# Shaping a minibinder for a LIM zinc-binding protein

The target is a LIM zinc-binding domain-containing protein from Bdelloidea.

Target sequence: MTENISNSFLCWYCEKNLTDNRYVIRDGFAVCLSCFEEKYSNYCFKCKEIIGIETQGCIFQDITWHNTCFNCSICNKSLINDKFAYRNEKLYCRHCFIIEYAERCYRCNQTLEPGEKCTEYDKKFYHQSCFICNGCQQSLSNVDFRCRDQYFLCISCYMHLVAIYCIKCHKAIVSDGVLYRNHPFHNECFLCTNCSTSLRNQRFAEHNGDAYCSVCFASLFSNQTNTT

Starting binder sequence: MIRENIVVAFRFEENEDGERVAKFKINVTVLGAEPTEEVRREVRELAREQRDMAYEYFRARGYEAEFEGVIIRFSRDFGDDDDDDEEEGLYN

The two are predicted to dock like this:
């Protein structure tokens, strides 16, 4: 057996003699600089080439790029000293990211800027200035409203539109009432035509479309059938 | 054939989501008929028809509606001061 360089200091991967040469210790093994660069260097995510040990690059989320490859995927602007977004394995400047991924206002169909005040409703986005009452044009941001088929109303306009109005006094019924033959009345407006006593929860009779309490009906009408 | 007055008594309440609900009962007053089972059956059918109309009335105006039952009163219509017969129930 030869007493040779095989018992001397060798690179783990290529077996180059490391005596009087530069080397790195990695995981307990001696590695020449050439093999270390090849086996352990970072690779640019864009161009797939080695980022040299002495070359400065950009790092984000354990992904590396050359400084010249750290640019917007759409407009190619350098991102080194600017705000950027990373999404779907691509880099974007702020402007291109907004255009590519910005939400659109459902009312006006224009994009929403990042950081702009907006309202999300029913999985749709609206500019603050576009989220308004269809009746009175006031803002609906941070107030109660009603919506039907993308027609938005503040509570005031909604109550006016859908209010049930007493057929007798023509004022809105806000708490309770009576329907009689599909005509709405306040409890206090459902009265005997003759004596004005309340007819709610009471017996009554109808004559020519007018309601009467039992007493008044008997007094006014029940004797009219006693002829001959 | 049955003579009757049918009145829907309703009130508005808010549900847990802040929406207005029209809660209603149907009051039927039967005039001059005996409270036989045949008459009660006919009156219940009339009440069901009114219930369905009341649902349509409120829902057409954008309200949730909840039916709370029927009250059936029998009136003798003879000038007697006797108490009326009453029946309460819920119908599908």
């Amino acid at each position: 057996m030869t007493e040779n360089i095989s018992n001397s200091f060798l690179c783990w991967y290529c077996e180059k003699n490391l005596t009087d040469n530069r080397y790195v210790i990695r995981d307990g093994f001696a590695v020449c600089l050439s093999c270390f660069e090849e086996k352990y260097s970072n690779y640019c995510f864009k161009c797939k080439e080695i980022i040299g040990i002495e070359t400065q690059g950009c790092i984000f989320q354990d992904i590396t790029w050359h400084n010249t490859c750290f640019n917007c995927s759409i407009c190619n602007k350098s991102l080194i000293n600017d705000k950027f977004a990373y999404r779907n394995e691509k880099l974007y400047c702020r402007h291109c990211f907004i255009i590519e991924y910005a939400e659109r206002c459902y009312r006006c169909n224009q994009t929403l800027e990042p950081g702009e005040k907006c309202t999300e409703y029913d999985k749709k986005f609206y500019h603050q200035s576009c989220f308004i009452c269809n009746g009175c044009q006031q803002s609906l941001s941070n107030v109660d409203f009603r919506c039907r088929d993308q027609y938005f109303l503040c509570i005031s306009c909604y109550m006016h539109l859908v209010a049930i109005y007493c057929i007798k006094c023509h004022k809105a019924i806000v708490s309770d009432g009576v329907l009689y033959r599909n005509h709405p009345f306040h409890n206090e407006c459902f009265l005997c035509t003759n004596c004005s006593t309340s007819l709610r929860n009471q017996r009554f009779a109808e004559h020519n479309g007018d309601a009467y309490c039992s007493v008044c009906f008997a007094s006014l009408f029940s004797n009219q059938t006693n002829t001959t | 054939m049955i003579r009757e007055n049918i009145v829907v008594a309703f009130r508005f309440e808010e549900n847990e989501d802040g929406e207005r609900v029209a809660k209603f009962k149907i009051n039927v007053t039967v005039l001059g008929a005996e409270p036989t089972e045949e008459v009660r059956r006919e009156v219940r059918e009339l009440a069901r028809e009114q219930r369905d109309m009341a649902y349509e009335y409120f829902r057409a105006r954008g309200y949730e509606a909840e039916f709370e039952g029927v009250i059936i009163r029998f009136s003798r219509d003879f000038g007697d001061d006797d108490d009326d017969d009453e029946e309460e129930g819920l119908y599908n």

Every structure and binding outcome here comes from computation, not from laboratory measurement.

## The binder's first strand and its surroundings

What happens when the binder changes F to Y at position 10, F to R at 12, T to Y at 29 and Y to L at 57?

Prediction: This design is expected to bind far more weakly than the starting binder, which remains the reference for comparison. Originally, binder F10, F12 and Y57 cover a hydrophobic patch that includes target I164, I173 and L179, while T29 meets target R203. The new design has no reliable modelled placement, so its contacts cannot explain the loss.

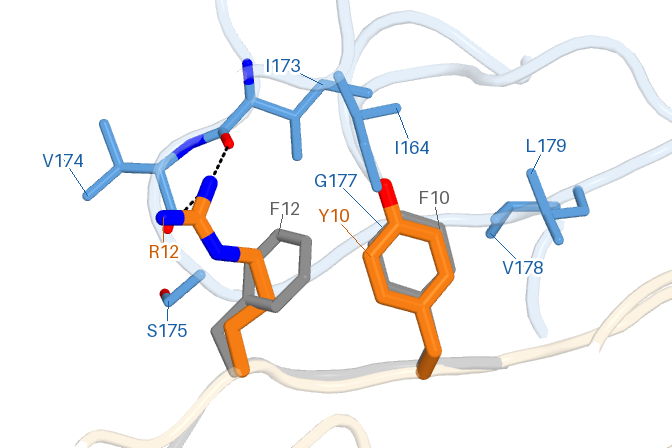
F to Y at position 10 and F to R at 12, with old side chains gray, new ones orange and target residues, including I164, I173 and L179, blue. Each close-up shows one of several predicted models, with close polar atoms joined by dashes; the text counts only contacts that most of the models share.

What about E to I at position 4 with F to L at 12?

Prediction: The design is predicted to bind more tightly and becomes the reference, keeping both changes. Neither residue at position 4 makes a lasting target contact. Binder L12 retains the contact with target I164 and the backbone hydrogen bond to S175, but rests against V174 instead of I173. Leucine may fit this spot better, though its effect cannot be separated from that of I4.

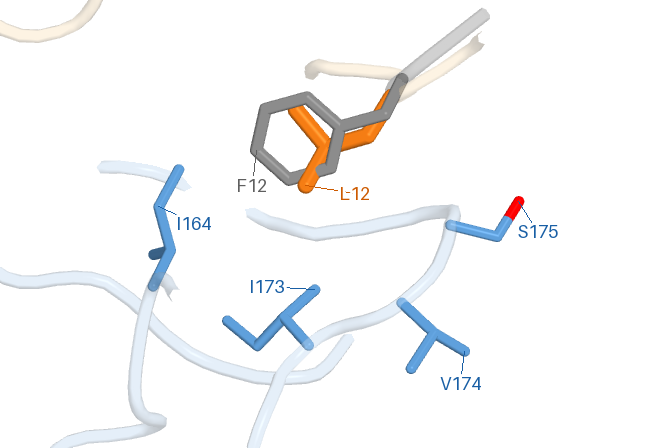
F to L at position 12, beside target I164, I173, V174 and S175.

How does the binder fare with R to K at position 3, V to I at both 7 and 8, and L back to F at 12?

Prediction: Modelled binding is much weaker. The isoleucines keep the valines' partners, but the binder shifts on the target. Position 3 loses its hydrogen bond to the backbone of target E206, and binder F78 and D84 let go of target R203.

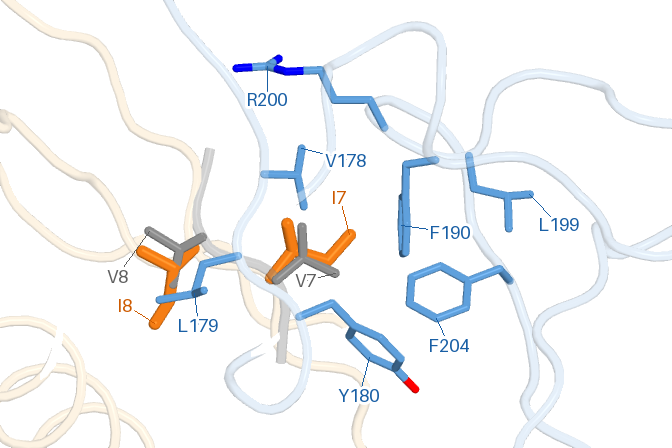
V to I at positions 7 and 8, near target V178, L179, F190 and F204.

What follows from A to K at position 9 and L to N at 12?

Prediction: Weaker binding is expected. Binder K9 gains hydrogen bonds to target N201 and the R200 backbone, yet brings its positive charge close to that arginine. Binder N12 bonds to the backbone of target I173 but leaves I164 and V174. Repulsion and lost hydrophobic contact may outweigh the new bonds.

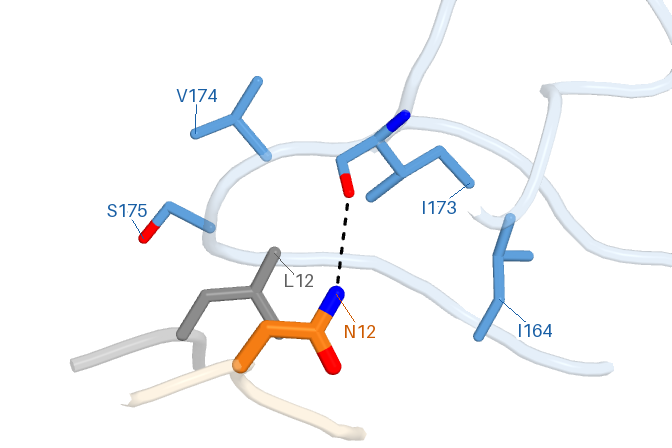
L to N at position 12, with target I164, I173, V174 and S175.

What do N to S at position 5 and R to I at 20 do?

Prediction: The pair weakens predicted binding. Serine, like asparagine, touches target F204 and bonds to its backbone, while position 20 only grazes the target either way. Binder L12 loses contact with target I164, a possible indirect cost.

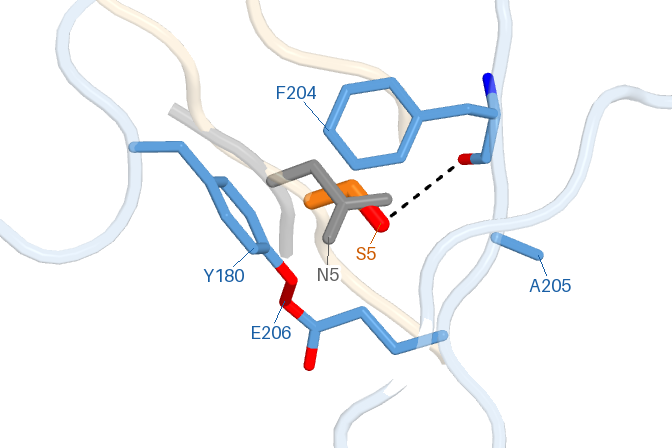
N to S at position 5, near target F204, A205 and E206.

## Along target residues 173 to 180

How does the strand respond to F to W at position 10 and R to F at 11?

Prediction: Computed binding is far weaker. Tryptophan keeps phenylalanine's partners and also reaches target I164, which binder L12 no longer touches. Binder F11 lies against the acidic target D176. The larger ring at 10 may crowd L12, and a nonpolar ring is probably a poor partner for aspartate.

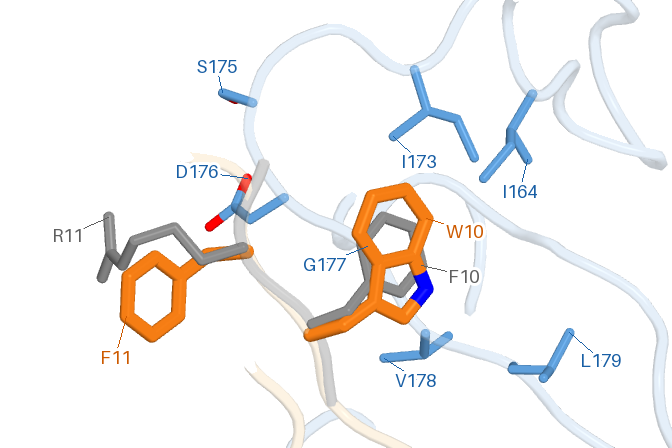
F to W at position 10 and R to F at 11, beside target I164, D176 and L179.

And R to I at position 11 alone?

Prediction: This binder is predicted to bind more weakly. Both side chains merely brush target S175 and D176, so direct contacts do not explain it. Arginine may offer a longer-range attraction to D176 that isoleucine cannot.

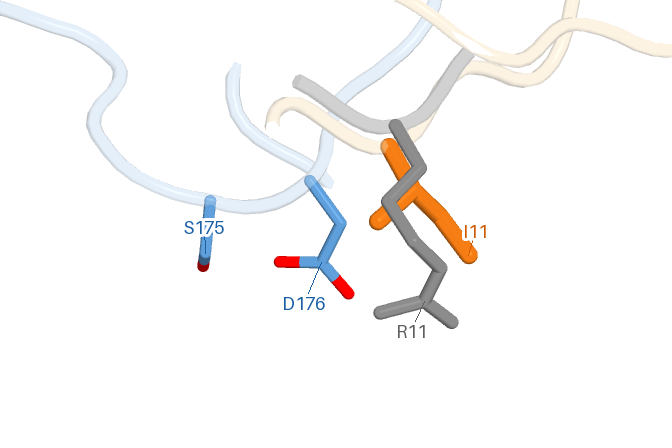
R to I at position 11, next to target S175 and D176.

What comes of V to I at position 7, F to M at 10, R to N at 11 and N to Q at 27?

Prediction: Together they give weaker predicted binding. Binder I7 adds target Y180, N11 hydrogen-bonds to target D176, and Q27 stays peripheral. Methionine, however, gives up the ring's contacts with target V178 and L179, which may cost more than the additions return.

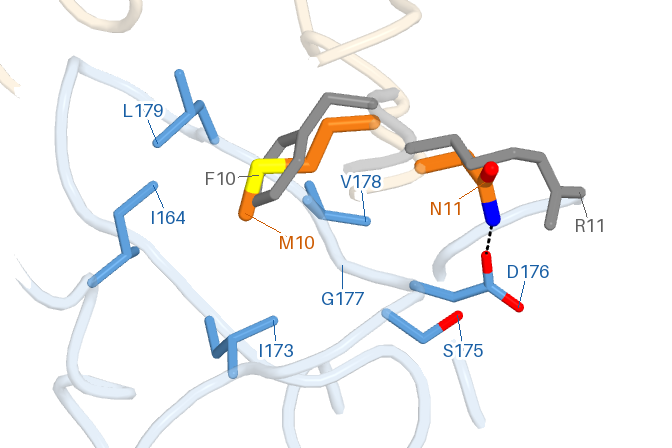
F to M at position 10 and R to N at 11, with target I173, D176, V178 and L179.

What if the changes are I to T at position 6, V to L at 7, L to V at 12 and F to I at 58?

Prediction: The design is expected to bind much more weakly. Position 6 remains marginal, and binder L7 extends to target Y180 and R200. Yet the smaller residues at 12 and 58 both lose target I164. Although binder F10 now reaches it, thinner coverage of that hydrophobic side chain is a plausible cause.

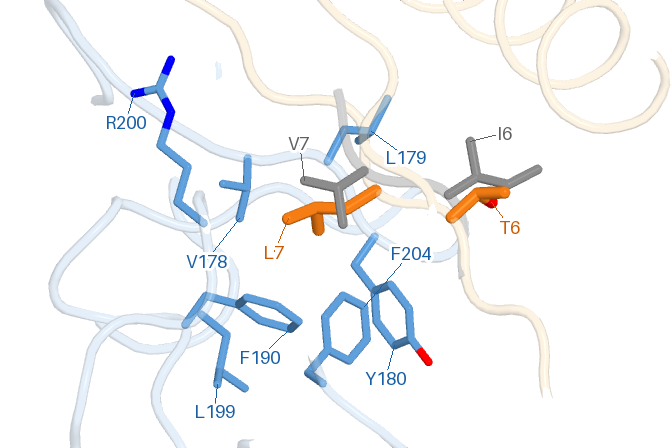
I to T at position 6 and V to L at 7, near target Y180, F190 and F204.

What does F to Y at position 10 do by itself?

Prediction: Modelled binding is weaker. The ring still meets target I173, G177, V178 and L179, and the backbone bond to G177 survives. These unchanged contacts offer no explanation, but tyrosine's polar hydroxyl may be costly to bury among hydrophobic residues.

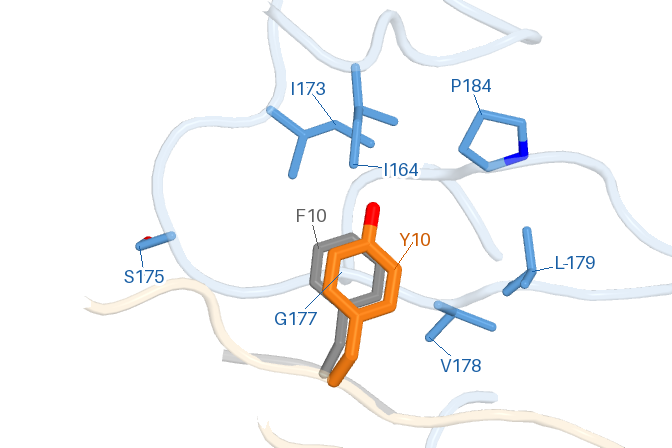
F to Y at position 10, among target I173, V178, L179 and P184.

## The target's arginines and the binder's tail

What is the effect of N to A at position 5, N to E at 27, T to D at 29 and D to E at 80?

Prediction: Computed binding is stronger, and all four changes enter the reference. Where binder N27 only skimmed target N201, E27 forms a salt bridge with target R200. Binder D29 stays against target R203, A5 touches target F204 without the old hydrogen bond, and position 80 still has no stable partner.

Matching acids to the target's arginines plausibly helps, though no change is tested alone. The gain comes despite binder D84 losing its salt bridge to target R203 and binder R73 bringing a positive charge near that residue.

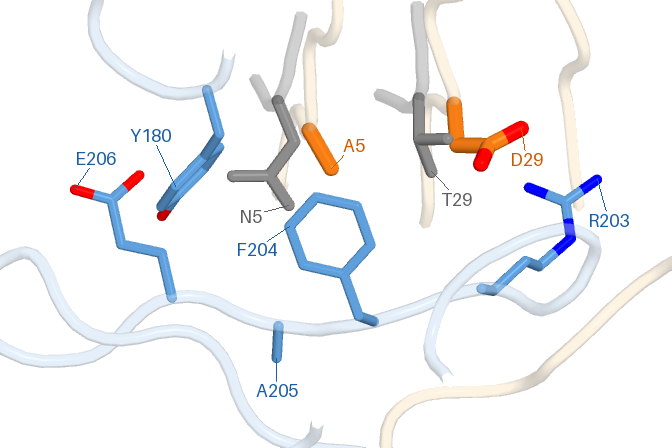
N to A at position 5 and T to D at 29, beside target R203 and F204.

Do E to P at position 88 and Y to D at 91 matter?

Prediction: Expected binding is about the same, so the reference stands. Neither position holds a persistent target contact before or after, which probably explains the tolerance.

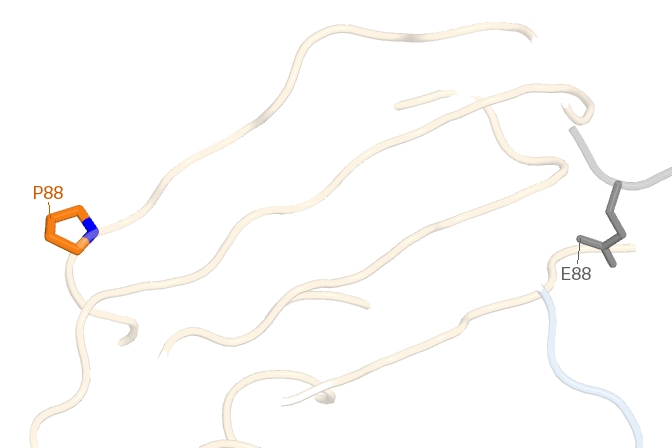
E to P at position 88, with the old binder overlaid on the new pose and no target residue near enough to draw.

How about D to E at position 84?

Prediction: Modelled binding is essentially unchanged, and the change is not kept. In this reference the aspartate has no regular partner, and the longer glutamate only grazes target R203, apparently too little to matter.

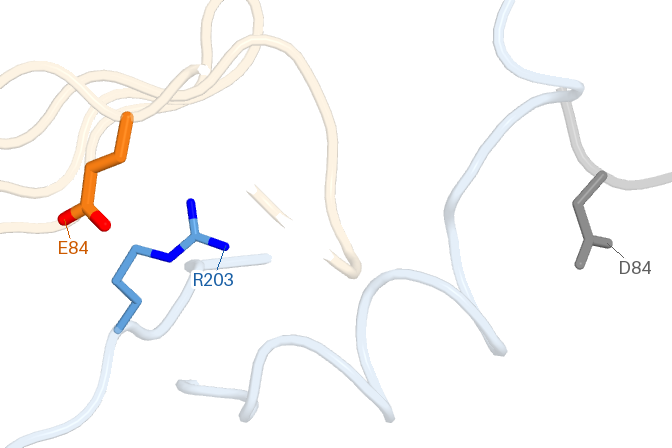
D to E at position 84 near target R203, with the old binder overlaid on the new pose.

## The first strand and target residues 200 to 217

Where do A to M at position 5, F to L at 10, E to L at 88 and G to E at 89 lead?

Prediction: The binder is predicted to bind more weakly. Its M5 reaches beyond target F204 to A205 and E206, while positions 88 and 89 stay unengaged. Position 10 loses target I173, binder V7 loses target Y180, and binder D29 loses target R203. These losses may outweigh methionine's reach.

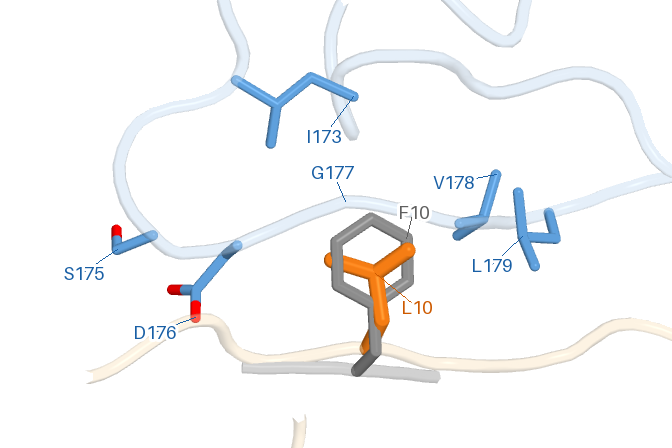
F to L at position 10, with target I173, G177, V178 and L179.

What happens with R to N at position 3?

Prediction: Tighter binding is expected, making this design the reference. Arginine rested against target F217. Asparagine keeps that contact, adds target A205 and hydrogen-bonds to the E206 backbone. As the only change, it earns the credit, probably because its short amide sits well against the target strand.

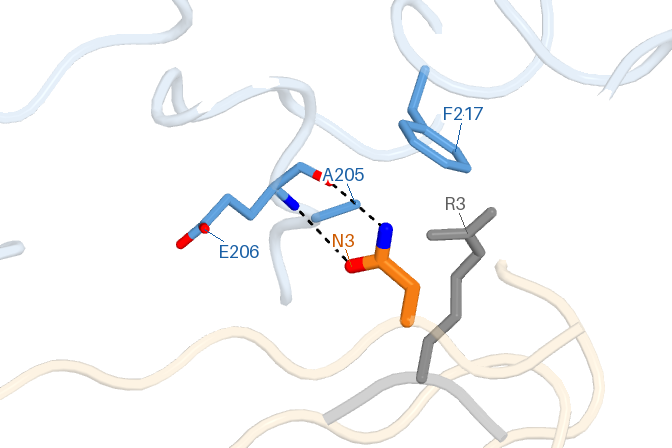
R to N at position 3, beside target A205, E206 and F217.

How do A to N at position 9 and S to L at 75 compare with the reference?

Prediction: They make computed binding weaker and are dropped. Position 9 remains in only faint contact, while L75 settles against target R203, which serine merely brushed. Elsewhere, binder E27 loses its salt bridge to target R200, N3 trades target F217 for E206, and V7 leaves target Y180. The cost may therefore be indirect.

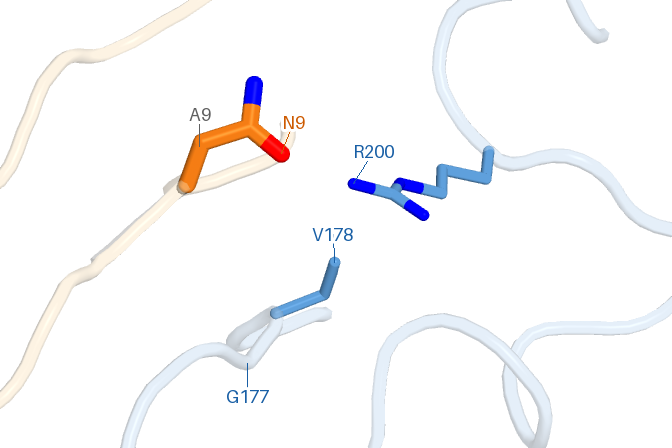
A to N at position 9, near target G177, V178 and R200.

## What this target wants from a binder

The best design carries N3, I4, A5, L12, E27, D29 and E80, and is predicted to bind far more tightly than the starting binder.

Its sequence: MINIAIVVAFRLEENEDGERVAKFKIEVDVLGAEPTEEVRREVRELAREQRDMAYEYFRARGYEAEFEGVIIRFSRDFGEDDDDDEEEGLYN

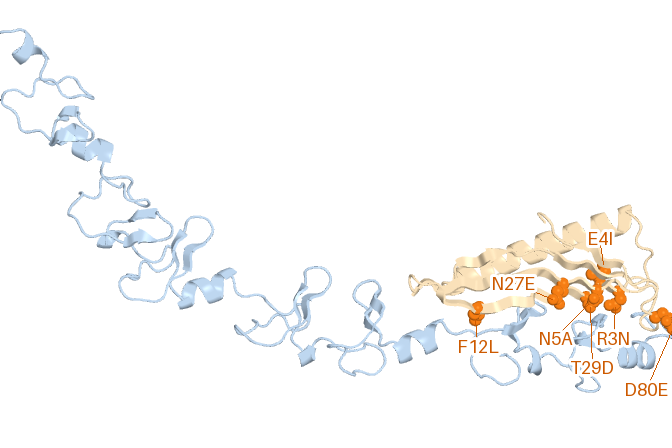
The whole final complex, with the target pale blue, the binder pale orange and side chains that differ from the start as orange spheres.

The predictions favor a binder strand whose backbone at positions 8, 10 and 12 pairs with target L179, G177 and S175. Its hydrophobic side chains seem to need the right size: valine at 7 against target V178, Y180, F190 and F204, valine at 8, phenylalanine at 10 and leucine at 12. Of these, only position 10 is tested alone. Binder Y57 and F58 help cover target L179 and I164 from the helix.

Around that core, the predictions favor asparagine at binder position 3, arginine at 11 and, as part of a combined change, acids at 27 and 29 facing target R200 and R203. They argue against a hydroxyl or a different size at 10, polar residues at 12, uncovering target I164, and positive charge beside target R200. Changes at binder positions 84, 88 and 91 can leave predicted binding much as it is, and extra contacts often fail to strengthen it when established ones are lost.